The target is a pentapeptide repeat-containing protein from Chloroflexota.

Target sequence: MGDAEGGILPSLQKIDLTKSAKYSIDDWHKSHPSERLNLSGKDLSGLDLSGWDFTRAIFDGSDLSQCKLVGTIFSEASLKRTNLTGAVMTQAILHRANCSDATIVDVKLDGANMYRCILKGADISGTTFKAAHVLKVMWPEISNSGDLRGRGVISPIIDL

Starting minibinder: MSEDEEKKKLAFEEMQFLESEMLEIMESFVSEDSDDEKEELELENIWMEFVRELRSAYYGNDGNVDALKKIDKKYRKKFEEFKKR

Computed backbone of the complex, before any changes:
């Protein structure tokens, strides 16, 4: 039997993407301090979510293609099998994010914090990492380290 | 370009610079061979607090660079205190 929608999660399609929308998400987190925001399987393509805080949110299987995610926080978020094709993620925070099997094709991750980010099985074709912080990243299988250097990866201060 | 627009651009660039520098500071405490996951998580939390406070000030104070620099100084002290432990 189909059930009525049981969640109280906000619809991102109804959220104004201005400063007021960010306050609405902050209010939701205050009301739900132990809950993870569940956005799995959602079509969020083309949205401007720059600067939003999605700490520990679940995007598994969602579509974030063509999104503007400049400075967006995905700390400890689950992005498994997420489509990020063509997203702009300059300075995004992917600290401890799980991007296993994600499609990260033609993405700009320049300046991103990817400390302990998991990219196992991810497709990173065409993605740049200029000045990204990549200490302890779990990379997908790649043909050689030269692929990463050609995409702008440089040695971290601590970990070569 | 108006004076206000230029100020916002400079403050955004300063925010980007400060976040990257503070991350390098945090990373300087992390060894690839470290077994102290609790200590590593503590360092990561300090850096995340810095980022949240910095971005709140940038978006809330219409790009005031002085506010960003005060936050930077506060968190450099937090990492110095951690170093002394």
């Amino acid at each position: 039997m189909g059930d009525a929608e049981g969640g109280i999660l906000p619809s991102l399609q109804k959220i104004d993407l201005t400063k007021s929308a960010k306050y609405s998400i902050d209010d939701w987190h205050k009301s739900h301090p132990s809950e993870r925001l569940n956005l799995s399987g959602k079509d969020l393509s083309g949205l401007d979510l720059s600067g939003w805080d999605f700490t520990r949110a679940i995007f598994d299987g969602s579509d974030l293609s063509q999104c503007k995610l400049v400075g967006t926080i995905f700390s400890e978020a689950s992005l498994k099998r997420t489509n990020l094709t063509g997203a702009v993620m300059t300075q995004a925070i992917l600290h401890r994010a799980n991007c296993s099997d994600a499609t990260i094709v033609d993405v700009k991750l320049d300046g991103a914090n990817m400390y302990r980010c998991i990219l196992k099985g991810a497709d990173i074709s065409g993605t740049t990492f200029k000045a990204a912080h990549v200490l302890k990243v779990m990379w997908p299988e790649i043909s050689n380290s030269g692929d990463l250097r050609g995409r702008g990866v440089i040695s971290p201060i601590i970990d070569l | 370009m108006s004076e206000d627009e230029e100020k916002k651009k400079l403050a955004f660039e300063e925010m980007q610079f400060l976040e990257s520098e503070m991350l390098e500071i945090m990373e300087s405490f992390v060894s690839e061979d470290s077994d102290d996951e609790k200590e590593e998580l503590e360092l990561e939390n300090i850096w995340m607090e810095f980022v949240r406070e910095l971005r709140s000030a940038y978006y809330g104070n219409d790009g005031n660079v002085d506010a960003l620099k005060k936050i930077d100084k506060k968190y450099r002290k937090k990492f110095e205190e951690f170093k002394k432990r």

Every structure here is a model, and every verdict on binding is computed from it, not measured.

## Candidate 1

We begin with three replacements in the binder: Ser20→Tyr and Glu32→Tyr in helix 1, and Met48→Val in helix 2. This candidate is predicted to bind worse than the starting design, which remains our baseline. Originally, Ser20 hydrogen-bonds to target His133, Glu32 lies against the like-charged target Asp159, and Met48 rests on target Ser75 and Ile93. The altered binder cannot be placed reliably, so we can't single out a cause.

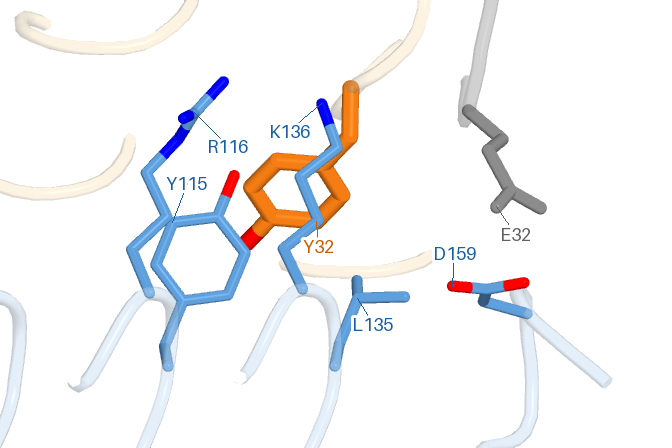
Glu32→Tyr, laid onto the earlier pose near target Lys136 and Asp159, with the old side chain gray, the new one orange and target residues blue. The close-ups each come from a single predicted structure, whose polar contacts are dashed; the discussion ignores those that don't recur across predictions.

## Candidate 2

Glu27→Asp, in helix 1, is also predicted to bind worse. The glutamate leans on target Leu135, while aspartate, one carbon shorter, leaves the binder without a dependable pose. Lost reach is possible, but we have no new contacts to check.

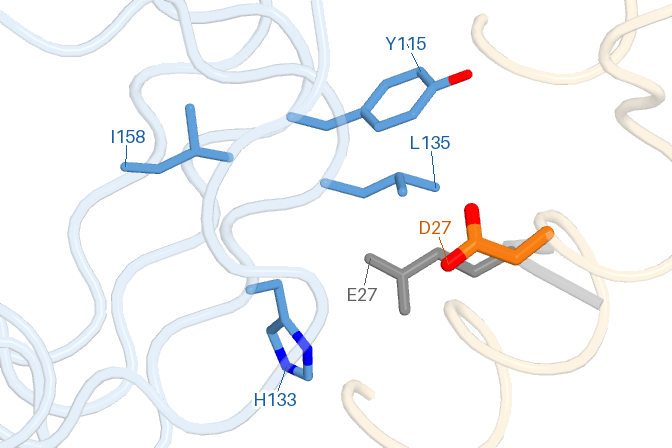
Glu27→Asp beside target His133 and Leu135.

## Candidate 3

Now take Leu41→Arg, in helix 2, which is predicted to bind better. Leucine only grazes target Arg96. Arginine lies against it and forms a salt bridge with target Glu76, an attraction that probably outweighs having two positive charges close together. A backbone hydrogen bond also appears between binder Ser31 and target Lys136. This becomes the baseline.

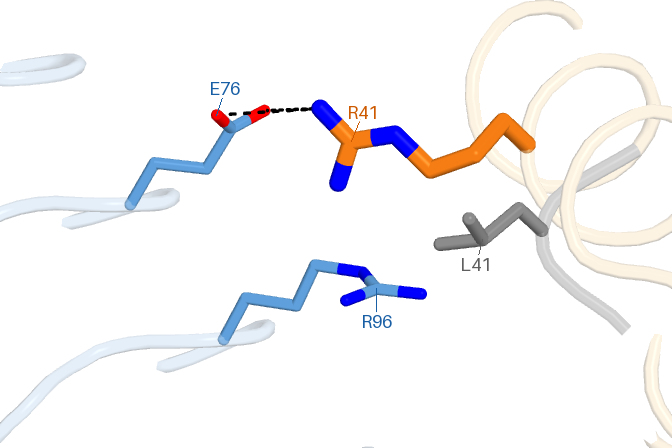
Leu41→Arg with target Glu76 and Arg96.

## Candidate 4

With Ser20→Lys, in helix 1, the design is predicted to bind worse. Serine's hydrogen bond to target His133 gives way to a glancing contact, suggesting that a short polar group fits here more easily than a long, charged one. Binder Glu27 picks up a hydrogen bond to that histidine, apparently without making up the difference, and the Ser31 bond goes.

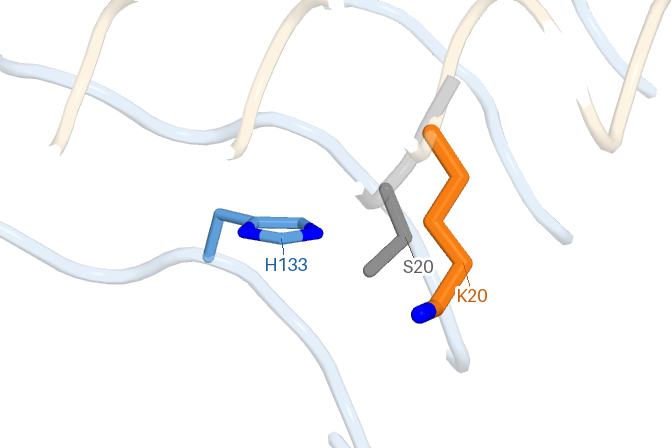
Ser20→Lys next to target His133.

## Candidate 5

Gln16→Lys, a turn earlier in that helix, leaves predicted binding about the same. Either side chain rests against target Gln91, which may explain the tolerance. The binder's Ser31 bond disappears again, so it seems to matter little. We keep Gln16.

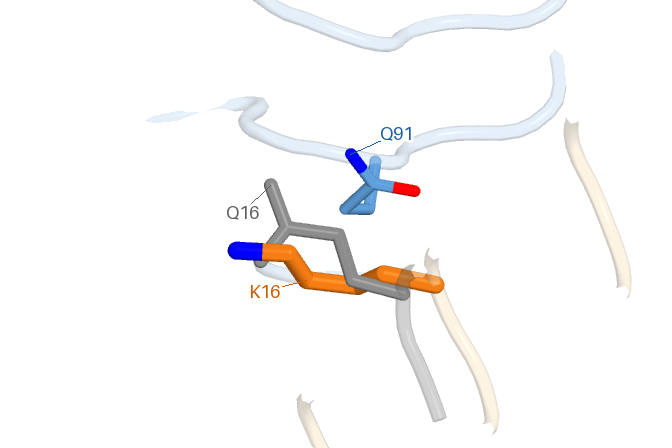
Gln16→Lys next to target Gln91.

## Candidate 6

Next come Trp47→Met and Tyr59→Phe, both in helix 2, and this candidate is predicted to bind far better. Tryptophan covers target Ile93 and Asn113, whereas methionine makes no lasting contact. Tyrosine only brushes target Gly51, whereas phenylalanine, lacking the hydroxyl, settles onto both Ser50 and Gly51.

Elsewhere, binder Gln16 gains a hydrogen bond to target Gln91, and binder Met48 and Val51 meet target His95 and Ile73, respectively, though the Ser31 bond is lost. Perhaps shedding bulk lets the helices seat more closely. We can't divide the credit, and both replacements enter the baseline.

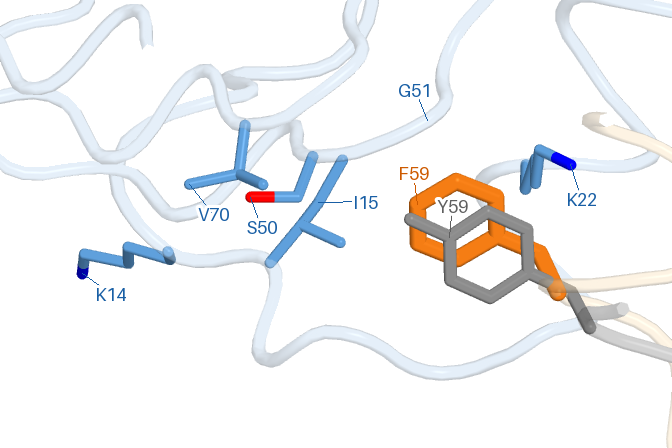
Tyr59→Phe near target Ser50, Gly51 and Val70.

## Candidate 7

Pair Glu19→Trp in helix 1 with Glu44→Asp in helix 2, and the design is predicted to bind far worse. Position 19 trades a hydrogen bond to target Gln91 for packing against target Ile73, Ser75 and Ile93. The shorter acid at 44 keeps the salt bridge with target Arg96, but loses its hydrogen bond to His95 and its packing on that residue and Tyr115. The binder also shifts, and its Glu40 stops hydrogen-bonding to target Tyr115. New hydrophobic contact, it seems, need not repay a disrupted polar network.

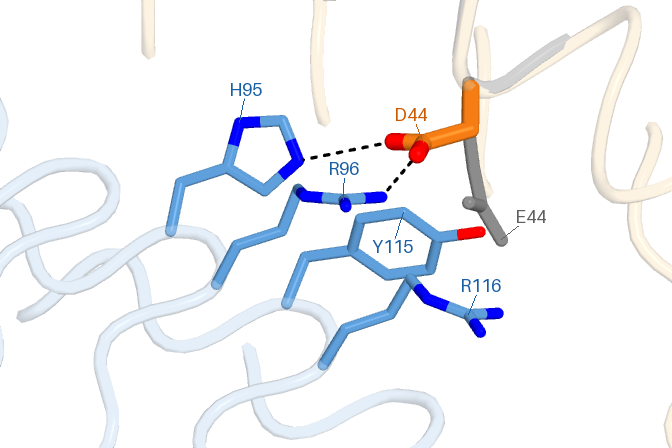
Glu44→Asp near target His95, Arg96 and Tyr115, with the old binder laid onto the new pose.

## Candidate 8

Glu44→Gln and Arg55→Asn, both in helix 2, give a candidate predicted to bind far worse. Neutral glutamine still touches target His95, but without the hydrogen bond or the salt bridge to target Arg96. Arg55 hydrogen-bonds to the target backbone at Gly71 and Gln91 while lying across Ile73 and Ile93. Asparagine keeps only the Gly71 bond and touches target Gly51. Binder Gln16 and Ser20 lose hydrogen bonds too. Both charge and reach plausibly matter.

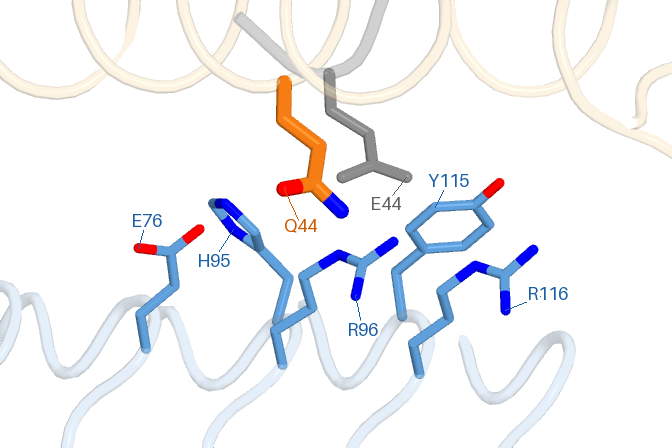
Glu44→Gln among target His95, Arg96 and Tyr115.

## Candidate 9

What about Arg41→Lys, in helix 2? It is predicted to bind worse. Lysine holds no steady contact, giving up both the salt bridge to target Glu76 and the packing against target Arg96. Positive charge alone seems insufficient; arginine's longer reach and flat tip probably count.

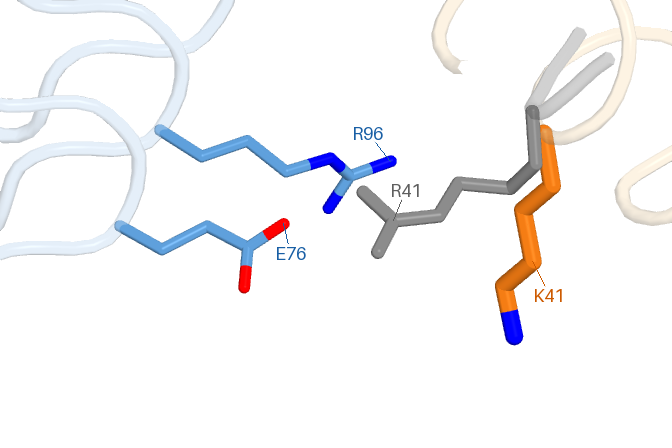
Arg41→Lys with target Glu76 and Arg96.

## Candidate 10

Leu23→Arg, in helix 1, is predicted to bind far worse. Leucine nestles against target Asn113 and His133, and with arginine no convincing arrangement of the complex emerges. A long, charged side chain may be hard to accommodate there.

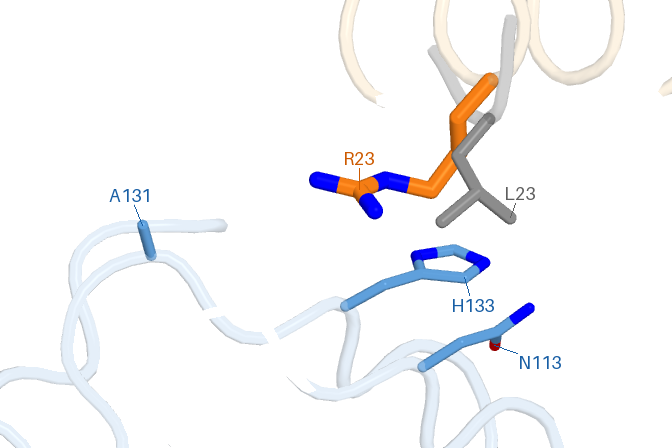
Leu23→Arg near target Asn113 and His133.

## Candidate 11

With Glu40→Trp, in helix 2, the binder is predicted to bind far worse. Glutamate forms salt bridges with target Arg116 and Lys136 and a hydrogen bond with target Tyr115. A bulky neutral ring cannot pair with those charges, which may be why this candidate finds no reliable placement.

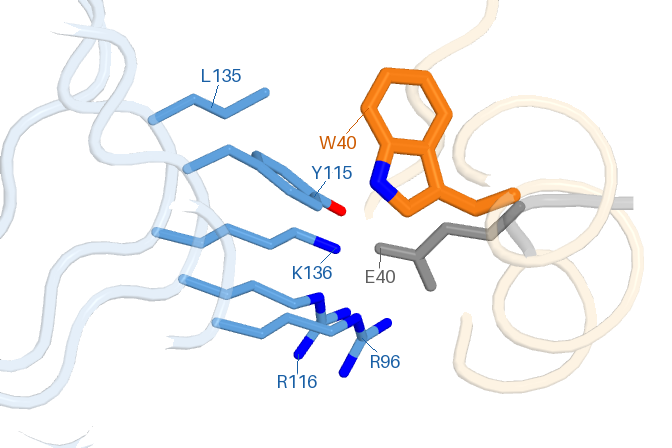
Glu40→Trp near target Tyr115, Arg116 and Lys136.

## Candidate 12

Here Ser20→Trp in helix 1 accompanies Glu44→Asp in helix 2, and the result is predicted to bind far worse. The baseline's hydrogen bonds to target His133 and His95 are both at stake, but the new pose is too uncertain to read. Aspartate at 44 has now appeared in two poor candidates, each time with a tryptophan that could share the blame.

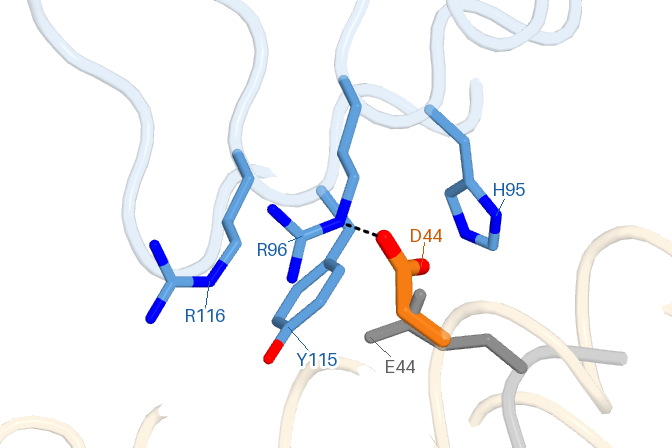
Glu44→Asp among target His95, Arg96, Tyr115 and Arg116.

## Candidate 13

Phe12→Trp, early in helix 1, is predicted to bind worse. The larger ring keeps its contact with target Val70 and extends to Gln91, and the binder's Ser31 bond returns. But binder Gln16 loses its hydrogen bond to Gln91, while binder Arg55 and Phe59 come off target Ile73 and Ser50. The extra bulk appears to unsettle its neighbors.

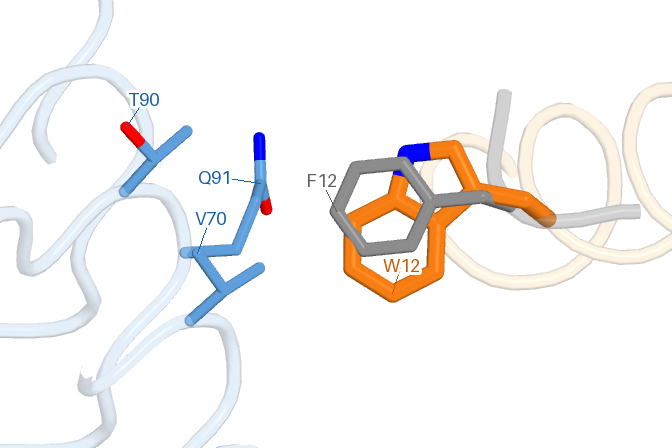
Phe12→Trp beside target Val70, Thr90 and Gln91.

## Candidate 14

Combining Gln16→Tyr in helix 1 with Glu44→Lys and Arg55→Tyr in helix 2 gives a design predicted to bind far worse. The old side chains all hydrogen-bond to the target, and the new ones yield no trustworthy pose. Reversing the charge opposite target Arg96 is a natural suspect, though it isn't tested alone.

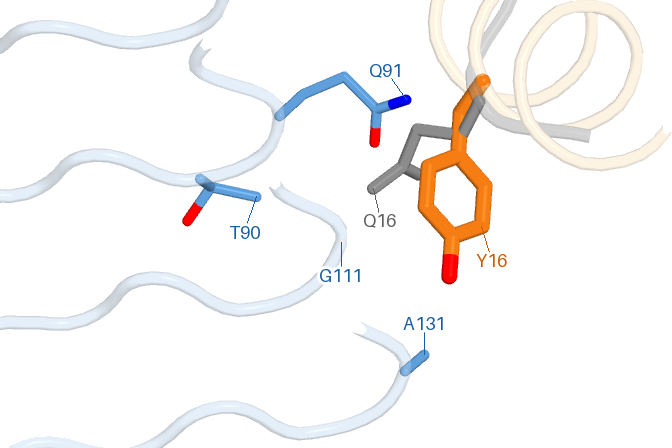
Gln16→Tyr, laid onto the earlier pose near target Thr90 and Gln91.

## Candidate 15

Combining Glu6→Lys and Leu23→Asn in helix 1 with Val51→Asn in helix 2 gives a design predicted to bind better. Position 6 has no stable contact either way. Asn23 stays against target His133 and now hydrogen-bonds to target Asn113. Position 51 keeps target Ile93 but lets go of Ile73, and binder Met48 leaves target Ser75 and Ile93.

The new hydrogen bond is an appealing explanation, since asparagine is near leucine in size and suits a polar neighbor, but its effect isn't isolated. All three replacements join the baseline.

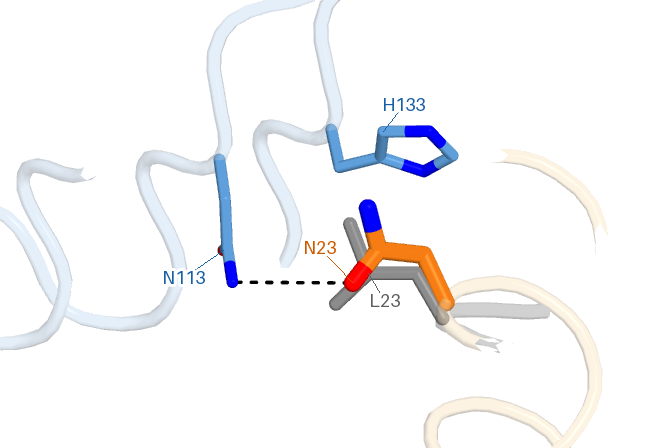
Leu23→Asn with target Asn113 and His133.

## Candidate 16

Gln16→Lys returns on this baseline, and is predicted to bind about as well. Lysine keeps the packing against target Gln91 but drops the hydrogen bond, while binder Glu40 gains packing on target Tyr115. That bond may be dispensable, or its loss offset. Gln16 stays.

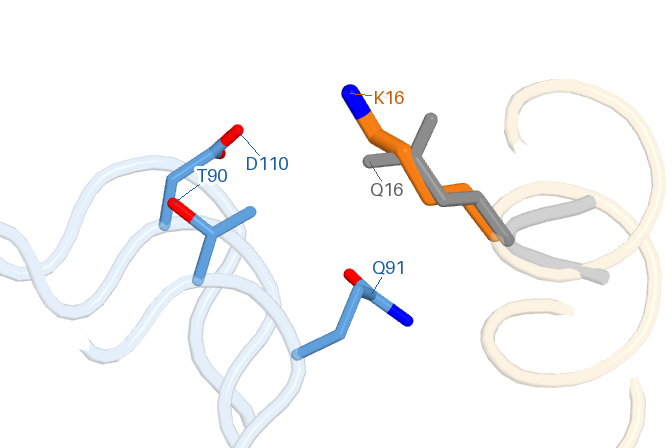
Gln16→Lys near target Thr90, Gln91 and Asp110.

## Candidate 17

Glu27→Ser in helix 1, with Ser34→Glu in the loop, leaves predicted binding essentially unchanged, and we adopt neither. Glu27 rests on target Leu135, whereas serine merely skims it and His133. Position 34 makes no sustained contact before or after. So lost reach alone is a doubtful explanation for the earlier aspartate result at 27, which the contacts leave unexplained.

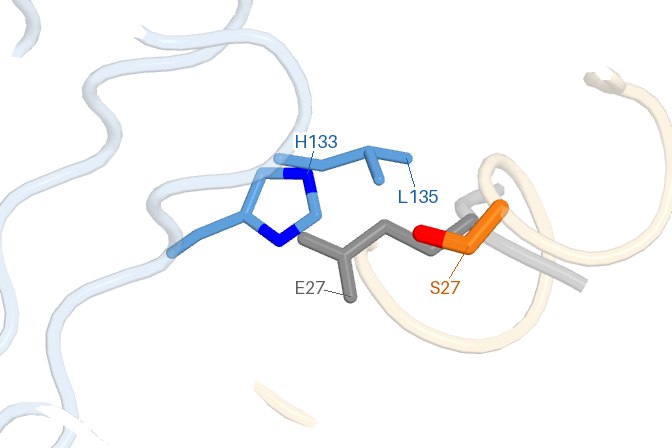
Glu27→Ser beside target His133 and Leu135.

## What this target favors

Our best design is candidate 15: MSEDEKKKKLAFEEMQFLESEMNEIMESFVSEDSDDEKEERELENIMMEFNRELRSAYFGNDGNVDALKKIDKKYRKKFEEFKKR

It carries Glu6→Lys, Leu23→Asn, Leu41→Arg, Trp47→Met, Val51→Asn and Tyr59→Phe. Its interface is confidently modeled, and it is predicted to bind far better than the start.

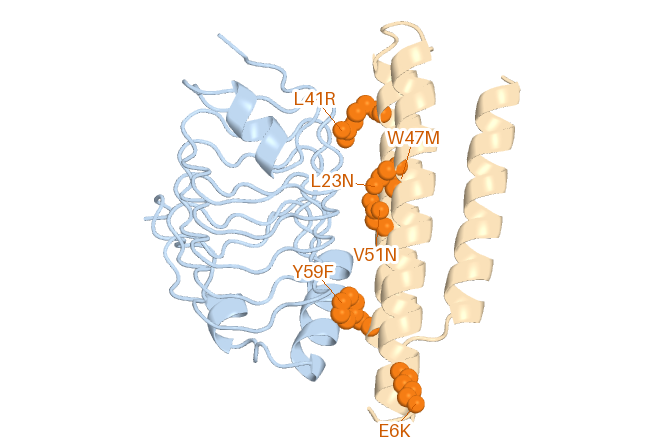
The final complex, with the target pale blue, the binder pale orange and side chains that differ from the start as orange spheres.

The predictions favor long, charged side chains along the binder's helix 2. Glu40 pairs with target Arg116 and Lys136, Arg41 with target Glu76, and Glu44 with target His95 and Arg96. Arg55 reaches the target backbone, and Arg52, never varied, pairs with target Asp53. Methionine at 47 and phenylalanine at 59 are favored together.

On helix 1, they favor phenylalanine at 12 against target Val70 and compact polar residues facing target His133 and Asn113: serine at 20 and, as part of a combination, asparagine at 23. Position 16 tolerates lysine.

They argue against long, positive side chains at 20 or 23, aspartate at 27, lysine at 41, and tryptophan at 12 or 40. Replacing Glu19, Glu44 or Arg55 also looks costly, though we see that only in combinations.